Engineer: A site built from helices, with many small side chains, a few greasy ones and scattered polar groups, poses a chemical problem: how does a binder bury enough surface without stranding polar atoms? Ours is on a DUF6616 family protein from an unclassified Methylobacterium, and the sequence may cover just one domain.

The target is: MSHYLIELYTAKPAWLALSQDEREHFLSAIDSAMPLLSKAGVEPMTFGRVDPSQRHPASHSFYAVWRCRDEAALEALVSGIAQSGWHDHFDTINACGEGVGLIDHLSQLGDLA

The starting minibinder, 63 residues long, is: MEDELTREVLEFVDRNGGDSAKLRAELERLSRAVREDDPFFGFILAILRSLLEAAEAEERARQ

Folding the sequences together gives this model.
């Protein structure tokens, strides 16, 4: 069963203090690792800017959605992001876990104690 | 963009990704050779550990 990582994040002062060259270096390293992530079963699904004009918006600036083949791929992704220095530059919260279809999810919600 | 470490690891995985003994040896080699001043070091090693675990699991299933 696929696993998912949803990230919400906002740049920290440390990121804003980097030169454009330093930012490009960090971001290009992420881009260059994508083929290896794919071999490990990690798929980048989508990324975007949070639209603050919608109802119940997150306070964060950006979101990312990743699909992982299994739990090991999810662990590799989460651990790799933590080791990359990402959290020194972006204040991030994660939601992650095993995905289910809508019908099964509605049962999860209905069965809450 | 090209990262020399990433390219080498990708080529190795293309050739050896199903062989847990080779993956373990490469992970150990890189852990000794790559220095903390590489901002991507931990990322690459975490991915290799995941591939190693998958190869080990598959080999146990074949036993």
């Amino acid at each position: 069963m696929s696993h998912y990582l949803i990230e919400l994040y906002t740049a920290k002062p440390a990121w804003l203090a980097l030169s454009q060259d330093e930012r490009e270096h960090f971001l290009s390293a992420i881009d260059s690792a994508m083929p290896l992530l794919s071999k490990a079963g990690v798929e980048p699904m989508t990324f975007g800017r949070v639209d603050p004009s919608q109802r119940h918006p997150a306070s964060h600036s950006f979101y990312a959605v990743w699909r992982c083949r299994d739990e090991a791929a999810l662990e590799a992704l989460v651990s790799g992001i933590a080791q990359s220095g990402w959290h020194d530059h972006f204040d991030t919260i994660n939601a992650c876990g095993e995905g289910v279809g809508l019908i099964d999810h509605l049962s999860q919600l209905g069965d809450l104690a | 963009m090209e990262d020399e470490l990433t390219r080498e690891v990708l080529e190795f995985v293309d050739r050896n990704g199903g062989d847990s003994a080779k993956l373990r040896a490469e992970l150990e080699r890189l852990s000794r050779a790559v220095r903390e001043d590489d901002p991507f070091f931990g990322f690459i090693l975490a991915i290799l550990r995941s591939l190693l675990e998958a190869a080990e699991a598959e080999e146990r299933a074949r036993q």

Analyst: Every structure and change in binding here comes from a prediction model's assessment of the interface, and none is measured. The starting design has no reliable placement on the target.

Engineer: What does D3→Q do in the binder's first helix?

Analyst: It is predicted to be tolerated, with no real change. It removes a negative charge, but neither version docks convincingly, so there are no contacts to compare. The starting sequence remains the working design.

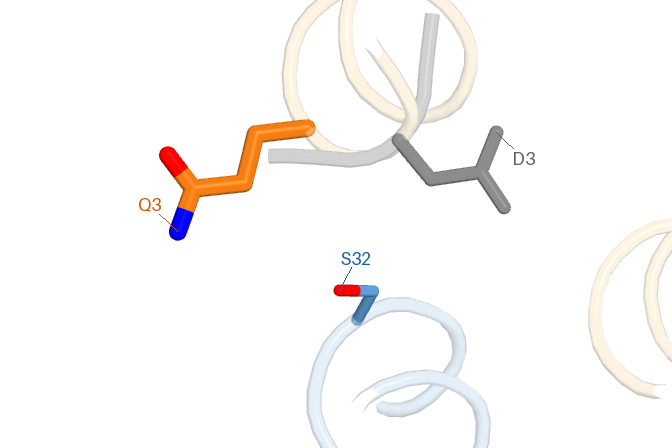
D3→Q near target S32, with the old side chain in gray, the new one in orange and target residues in blue. Dashes in these pictures mark polar contacts in a single prediction; a bond that most other predictions lack is treated as absent in the text.

Engineer: And T6→S, in the same helix?

Analyst: The variant is neither a better nor a poorer predicted binder. Serine keeps the hydroxyl and drops a methyl group, and the binder's placement stays uncertain. We keep threonine.

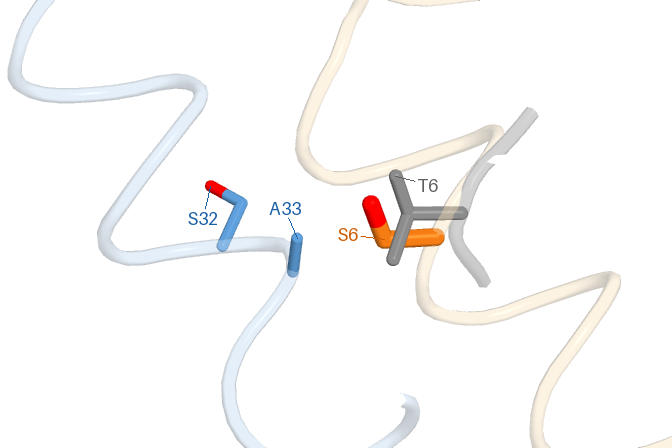
T6→S, shown with target S32 and A33.

Engineer: What about I47→H, in helix 3?

Analyst: That gives a poorer predicted binder, and it is set aside. Replacing a branched hydrocarbon with a polar ring may spoil a nonpolar surface, but without a trustworthy pose for either version, that is only an inference.

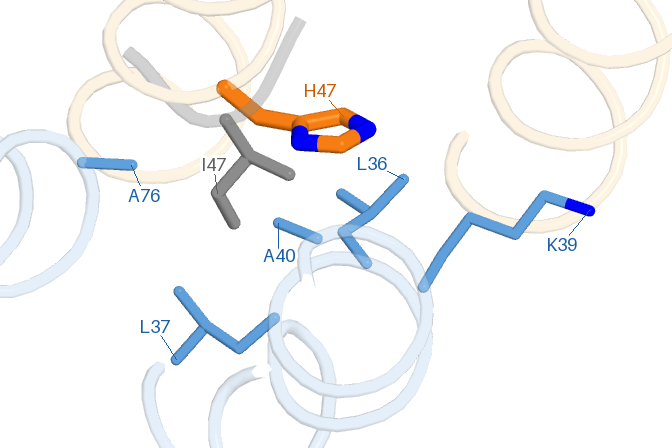
I47→H among target L36, L37, K39, A40 and A76.

Engineer: Does M1→H, at the binder's N-terminus, change anything?

Analyst: It is predicted to be tolerated, with no gain. Chain ends are often flexible, and the binder still finds no definite position. Methionine stays.

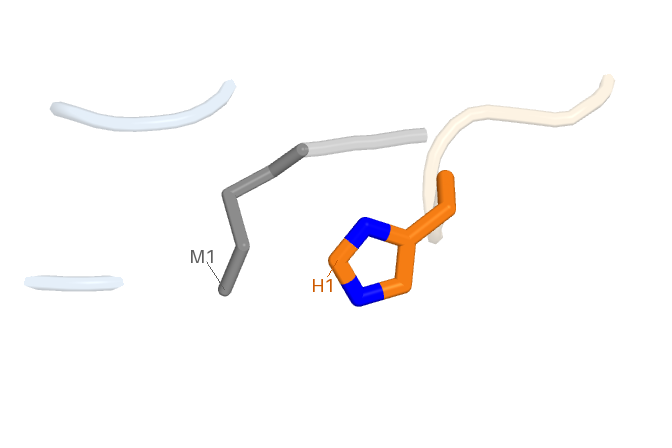
M1→H, with the old binder laid onto the new pose and no target residue close enough to draw.

Engineer: How does A46→G fare in helix 3?

Analyst: It is predicted to stabilize the complex greatly. A credible pose now appears, in which the backbone of binder G46 hydrogen-bonds to target S79. Glycine usually costs a helix some stability, but losing the methyl group probably lets the two helices approach closely enough for that bond. This becomes the working design.

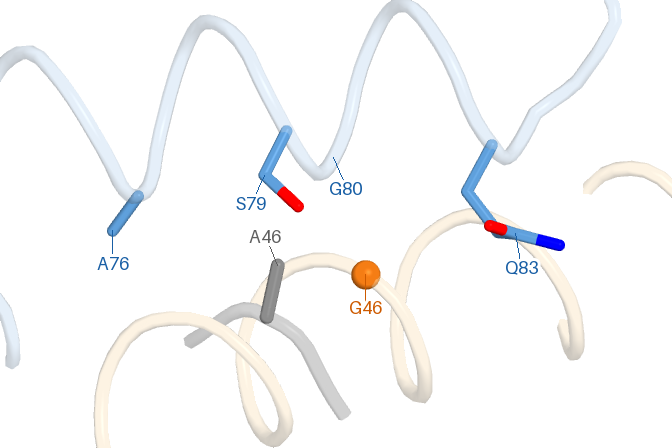
A46→G facing target A76, S79, G80 and Q83.

Engineer: What happens with G42→H, one turn earlier?

Analyst: The substitution is predicted to be severely damaging. Binder G42 only grazes target G80, Q83 and S84, and with histidine the reliable pose disappears. There seems to be too little room for a ring, so glycine stays.

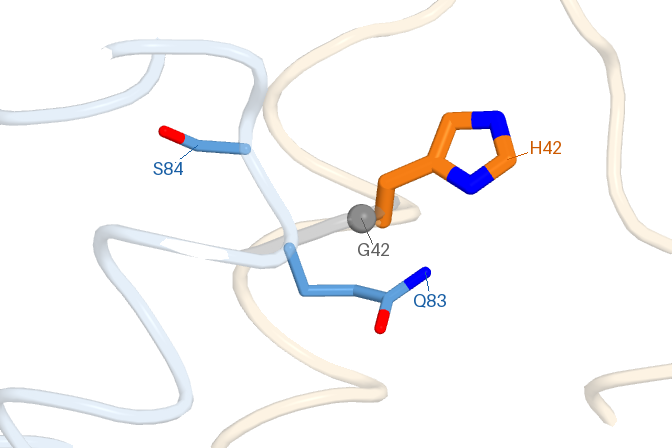
G42→H beside target Q83 and S84, with the variant laid onto the earlier design's pose.

Engineer: And D38→Q, in the loop before helix 3?

Analyst: This is a far poorer predicted binder. Binder D38 hydrogen-bonds to target H25, whereas the glutamine variant has no dependable placement. Glutamine can also hydrogen-bond, but it is longer and neutral, so aspartate's reach or charge may be what counts. We keep D38.

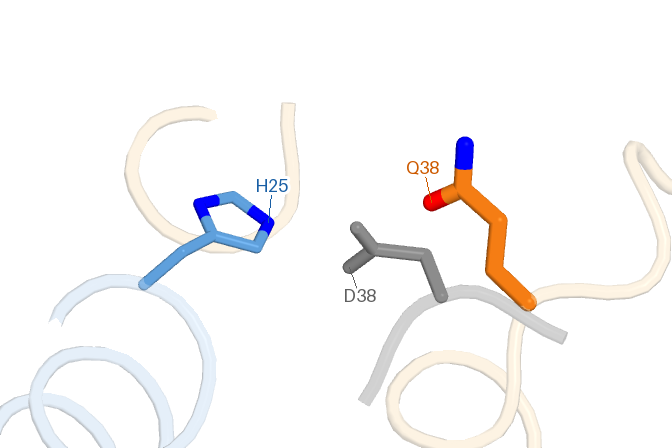
D38→Q next to target H25.

Engineer: What comes of A54→T, farther along helix 3?

Analyst: It is predicted to be advantageous. Binder alanine hardly reaches target A72, while threonine rests against it. The larger, branched side chain plausibly fills a small gap at this end of the interface. The working design now carries A46→G + A54→T.

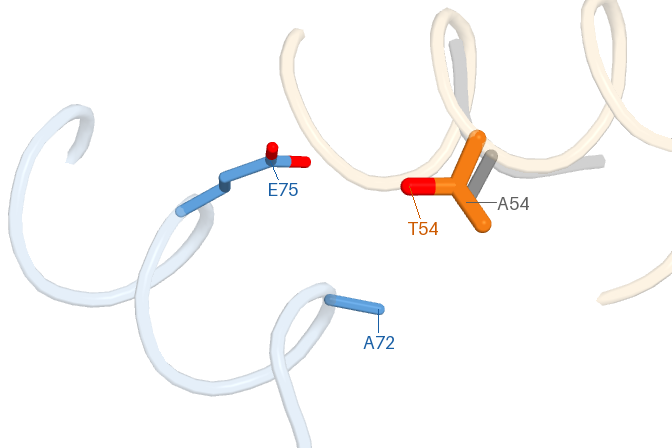
A54→T near target A72 and E75.

Engineer: How about I47→Y on that background?

Analyst: Tyrosine is predicted to destabilize the complex badly. Binder I47 lies against target L36 and L37, and tyrosine keeps only L36. Binder I44 also loses target A33. In helix 1, E2 gains packing with target S32 and T6 with target L36, but these do not compensate. The large ring probably disturbs the fit, and isoleucine stays.

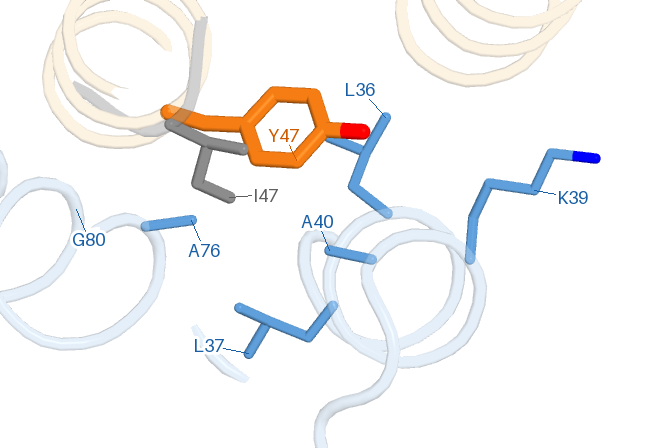
I47→Y among target L36, L37, K39, A40, A76 and G80.

Engineer: What does L10→V do in helix 1?

Analyst: It makes a much better predicted binder. Valine touches the same target residues as leucine, P35, L36 and K39, and binder V13 now meets target K39 too. The shorter side chain may let helix 1 settle closer, although the contacts alone hardly explain so large an effect. L10→V joins the working design.

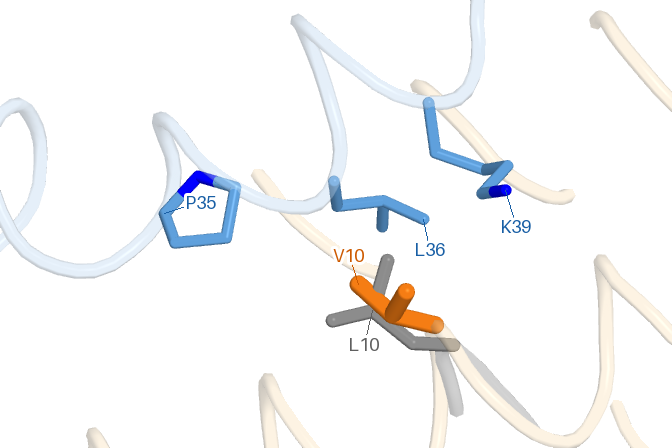
L10→V against target P35, L36 and K39.

Engineer: And I47→L, which swaps one isomer for another?

Analyst: It is predicted to be highly damaging. Leucine retains target L36 and L37 and adds A76 and G80. However, binder V13 loses target K39, and binder S50 loses its hydrogen bond to the backbone of target E75. Touching more residues need not mean fitting better. Since histidine and tyrosine also fare worse, the position appears to need isoleucine's particular shape, and we keep it.

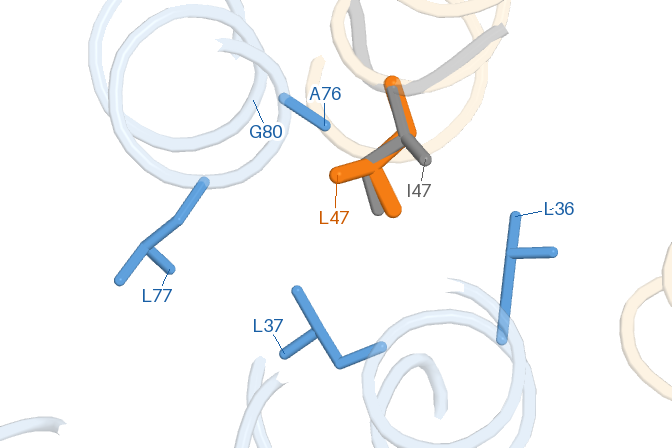
I47→L with target L36, L37, A76, L77 and G80.

Engineer: What is the effect of S50→G in helix 3?

Analyst: It is predicted to be tolerated, leaving things about level. Binder S50 hydrogen-bonds to the backbone of target E75 and A76 and nestles against A76, while glycine only brushes E75, A76 and S79. Elsewhere, binder V13 gains target L36 and binder L51 gains target A76, though binder E53 comes near the like-charged target E75. The new packing may offset the lost bonds and that repulsion. Serine stays.

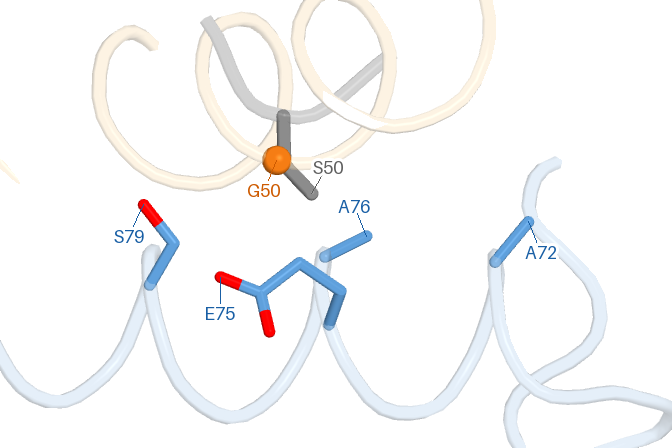
S50→G near target A72, E75, A76 and S79.

Engineer: What about P39→L, at the start of helix 3?

Analyst: The result is a much poorer predicted binder. Binder P39 sits against target H25 and F26. Leucine keeps F26 and reaches A29 and S84 but leaves H25, and the bond from binder D38 to H25 goes too. Binder D3 also replaces E2 in hydrogen-bonding to target S32. Proline's rigid ring probably holds the neighboring aspartate in position, so it is retained.

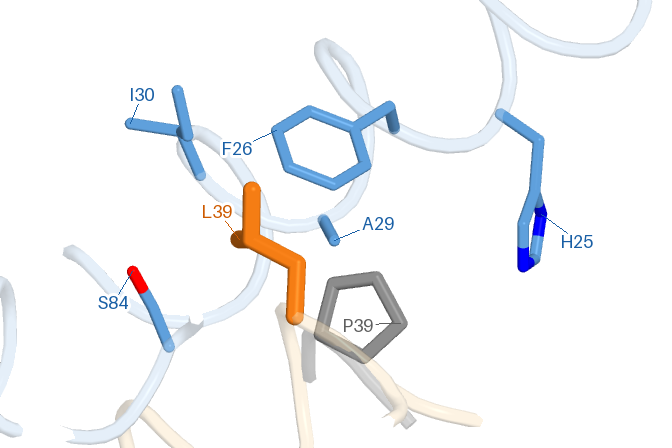
P39→L among target H25, F26, A29, I30 and S84.

Engineer: How does G42→H fare now that the working design has T54 and V10?

Analyst: Again it is predicted to destabilize the complex severely. Where glycine skimmed target G80, Q83 and S84, histidine presses on Q83 and the binder shifts. Binder E2 loses its bond to target S32, and T6 loses both its bond to the S32 backbone and its packing with target P35. New contacts, from binder D3 and T6 to target S32 and from binder P39 to target S84, do not make up for this. Both histidine variants suggest crowding, and glycine stays.

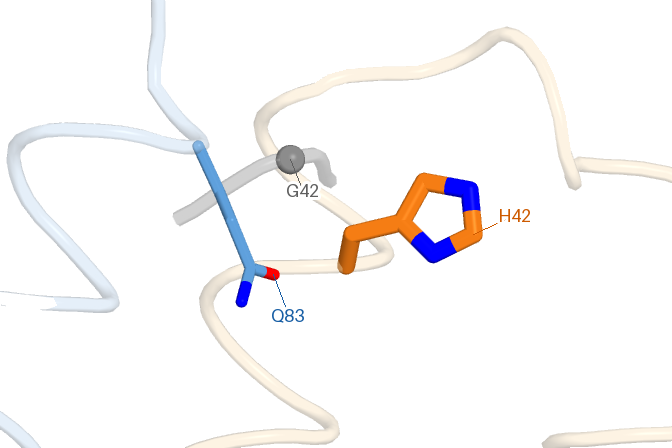
G42→H beside target Q83.

Engineer: And F43→M, next door?

Analyst: Methionine is predicted to be tolerated, without improvement. Binder F43 spans target I30, A33, L37, G80 and S84, and methionine covers the same set except that I81 replaces L37. A flexible nonpolar chain can apparently fill this patch about as well as a ring. The working design keeps phenylalanine.

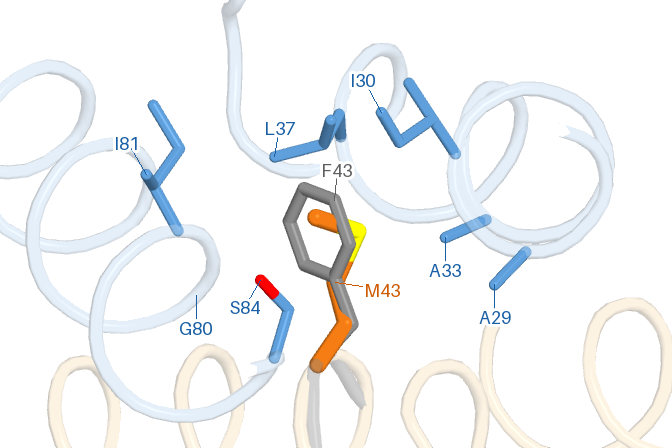
F43→M within target A29, I30, A33, L37, G80, I81 and S84.

Engineer: What does D38→H do in the loop?

Analyst: It is predicted to be very damaging. The working design has the hydrogen bond from D38 to target H25, while this variant cannot be placed with confidence. As with glutamine, a larger side chain without the negative charge seems unable to stand in. Aspartate remains.

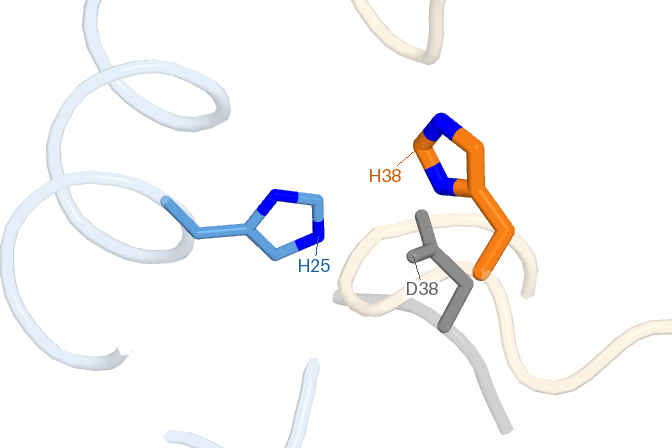
D38→H next to target H25.

Engineer: How about F40→I, early in the binder's helix 3?

Analyst: That variant is a poorer predicted binder. Binder F40 covers target A29 and S32, whereas isoleucine touches H25 and A29. Binder E2 also loses its bond to target S32, and binder I44 loses target A33. A broad, flat ring may suit these small target residues better than a branched chain does, so F40 stays.

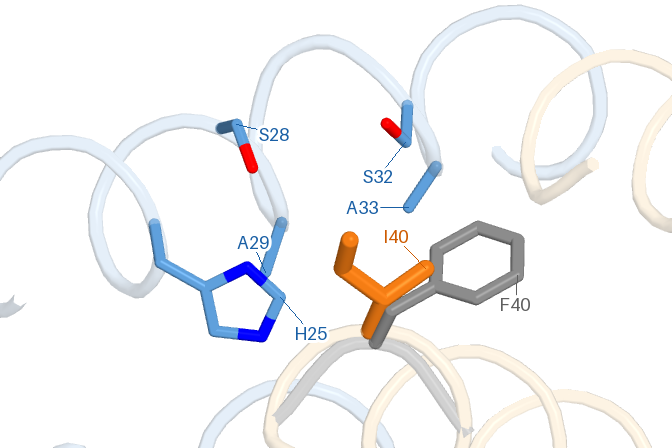
F40→I near target H25, S28, A29, S32 and A33.

Engineer: And F43→L?

Analyst: Leucine is predicted to be tolerated, with essentially no change. It keeps target A33 and G80 but gives up I30, L37 and S84. Meanwhile binder F40 gains target A33, and binder D3 gains a hydrogen bond to target S32, which may compensate. Phenylalanine is retained.

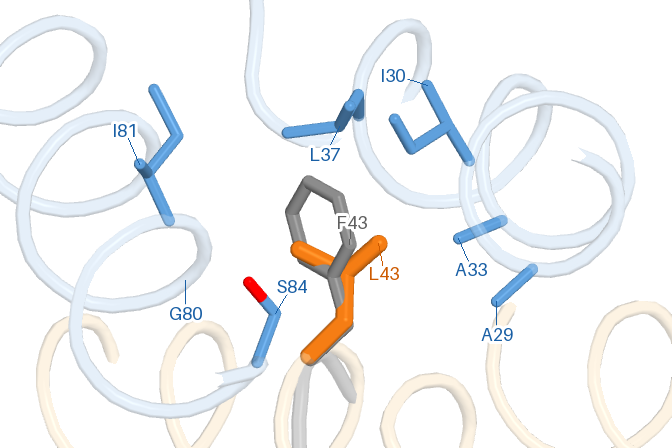
F43→L within target A29, I30, A33, L37, G80, I81 and S84.

Engineer: Which design comes out best overall?

Analyst: The one carrying L10→V + A46→G + A54→T. It is a far better predicted binder than the start, and its modelled interface is confident.

Its sequence is: MEDELTREVVEFVDRNGGDSAKLRAELERLSRAVREDDPFFGFILGILRSLLETAEAEERARQ

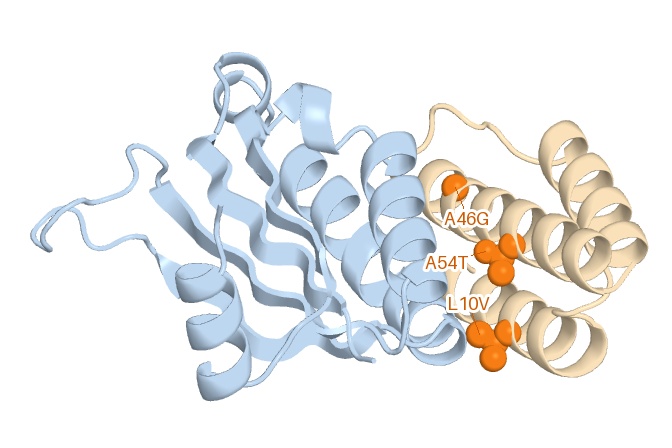
The final complex, with the target in pale blue, the binder in pale orange and side chains that differ from the start as orange spheres.

Engineer: So what does this target want from a binder?

Analyst: The predictions favor a close-lying helix 3, with glycine at binder positions 42 and 46, where it passes target S79, G80, Q83 and S84. Beside these runs a nonpolar strip. Binder I47 fits target L36 and L37, F40 covers target A29 and S32, and I44 meets target A33 and L36. Binder position 43 is more forgiving, accepting phenylalanine, methionine or leucine.

At one end, the predictions favor binder D38 and P39 against target H25, and at the other, threonine at binder position 54 against target A72. Binder S50 bonds to the target backbone but can give way to glycine. On helix 1, valine is preferred to leucine at position 10, facing target P35, L36 and K39. Binder E2 and T6 bond to target S32, D14 forms a salt bridge with target K39, and R49 bonds to target Q83, though no variant isolates the value of those bonds.

The things to avoid, on these predictions, are bulk at binder position 42, even alanine at 46, isoleucine at 40, and replacements for D38, P39 or I47, however similar in chemistry.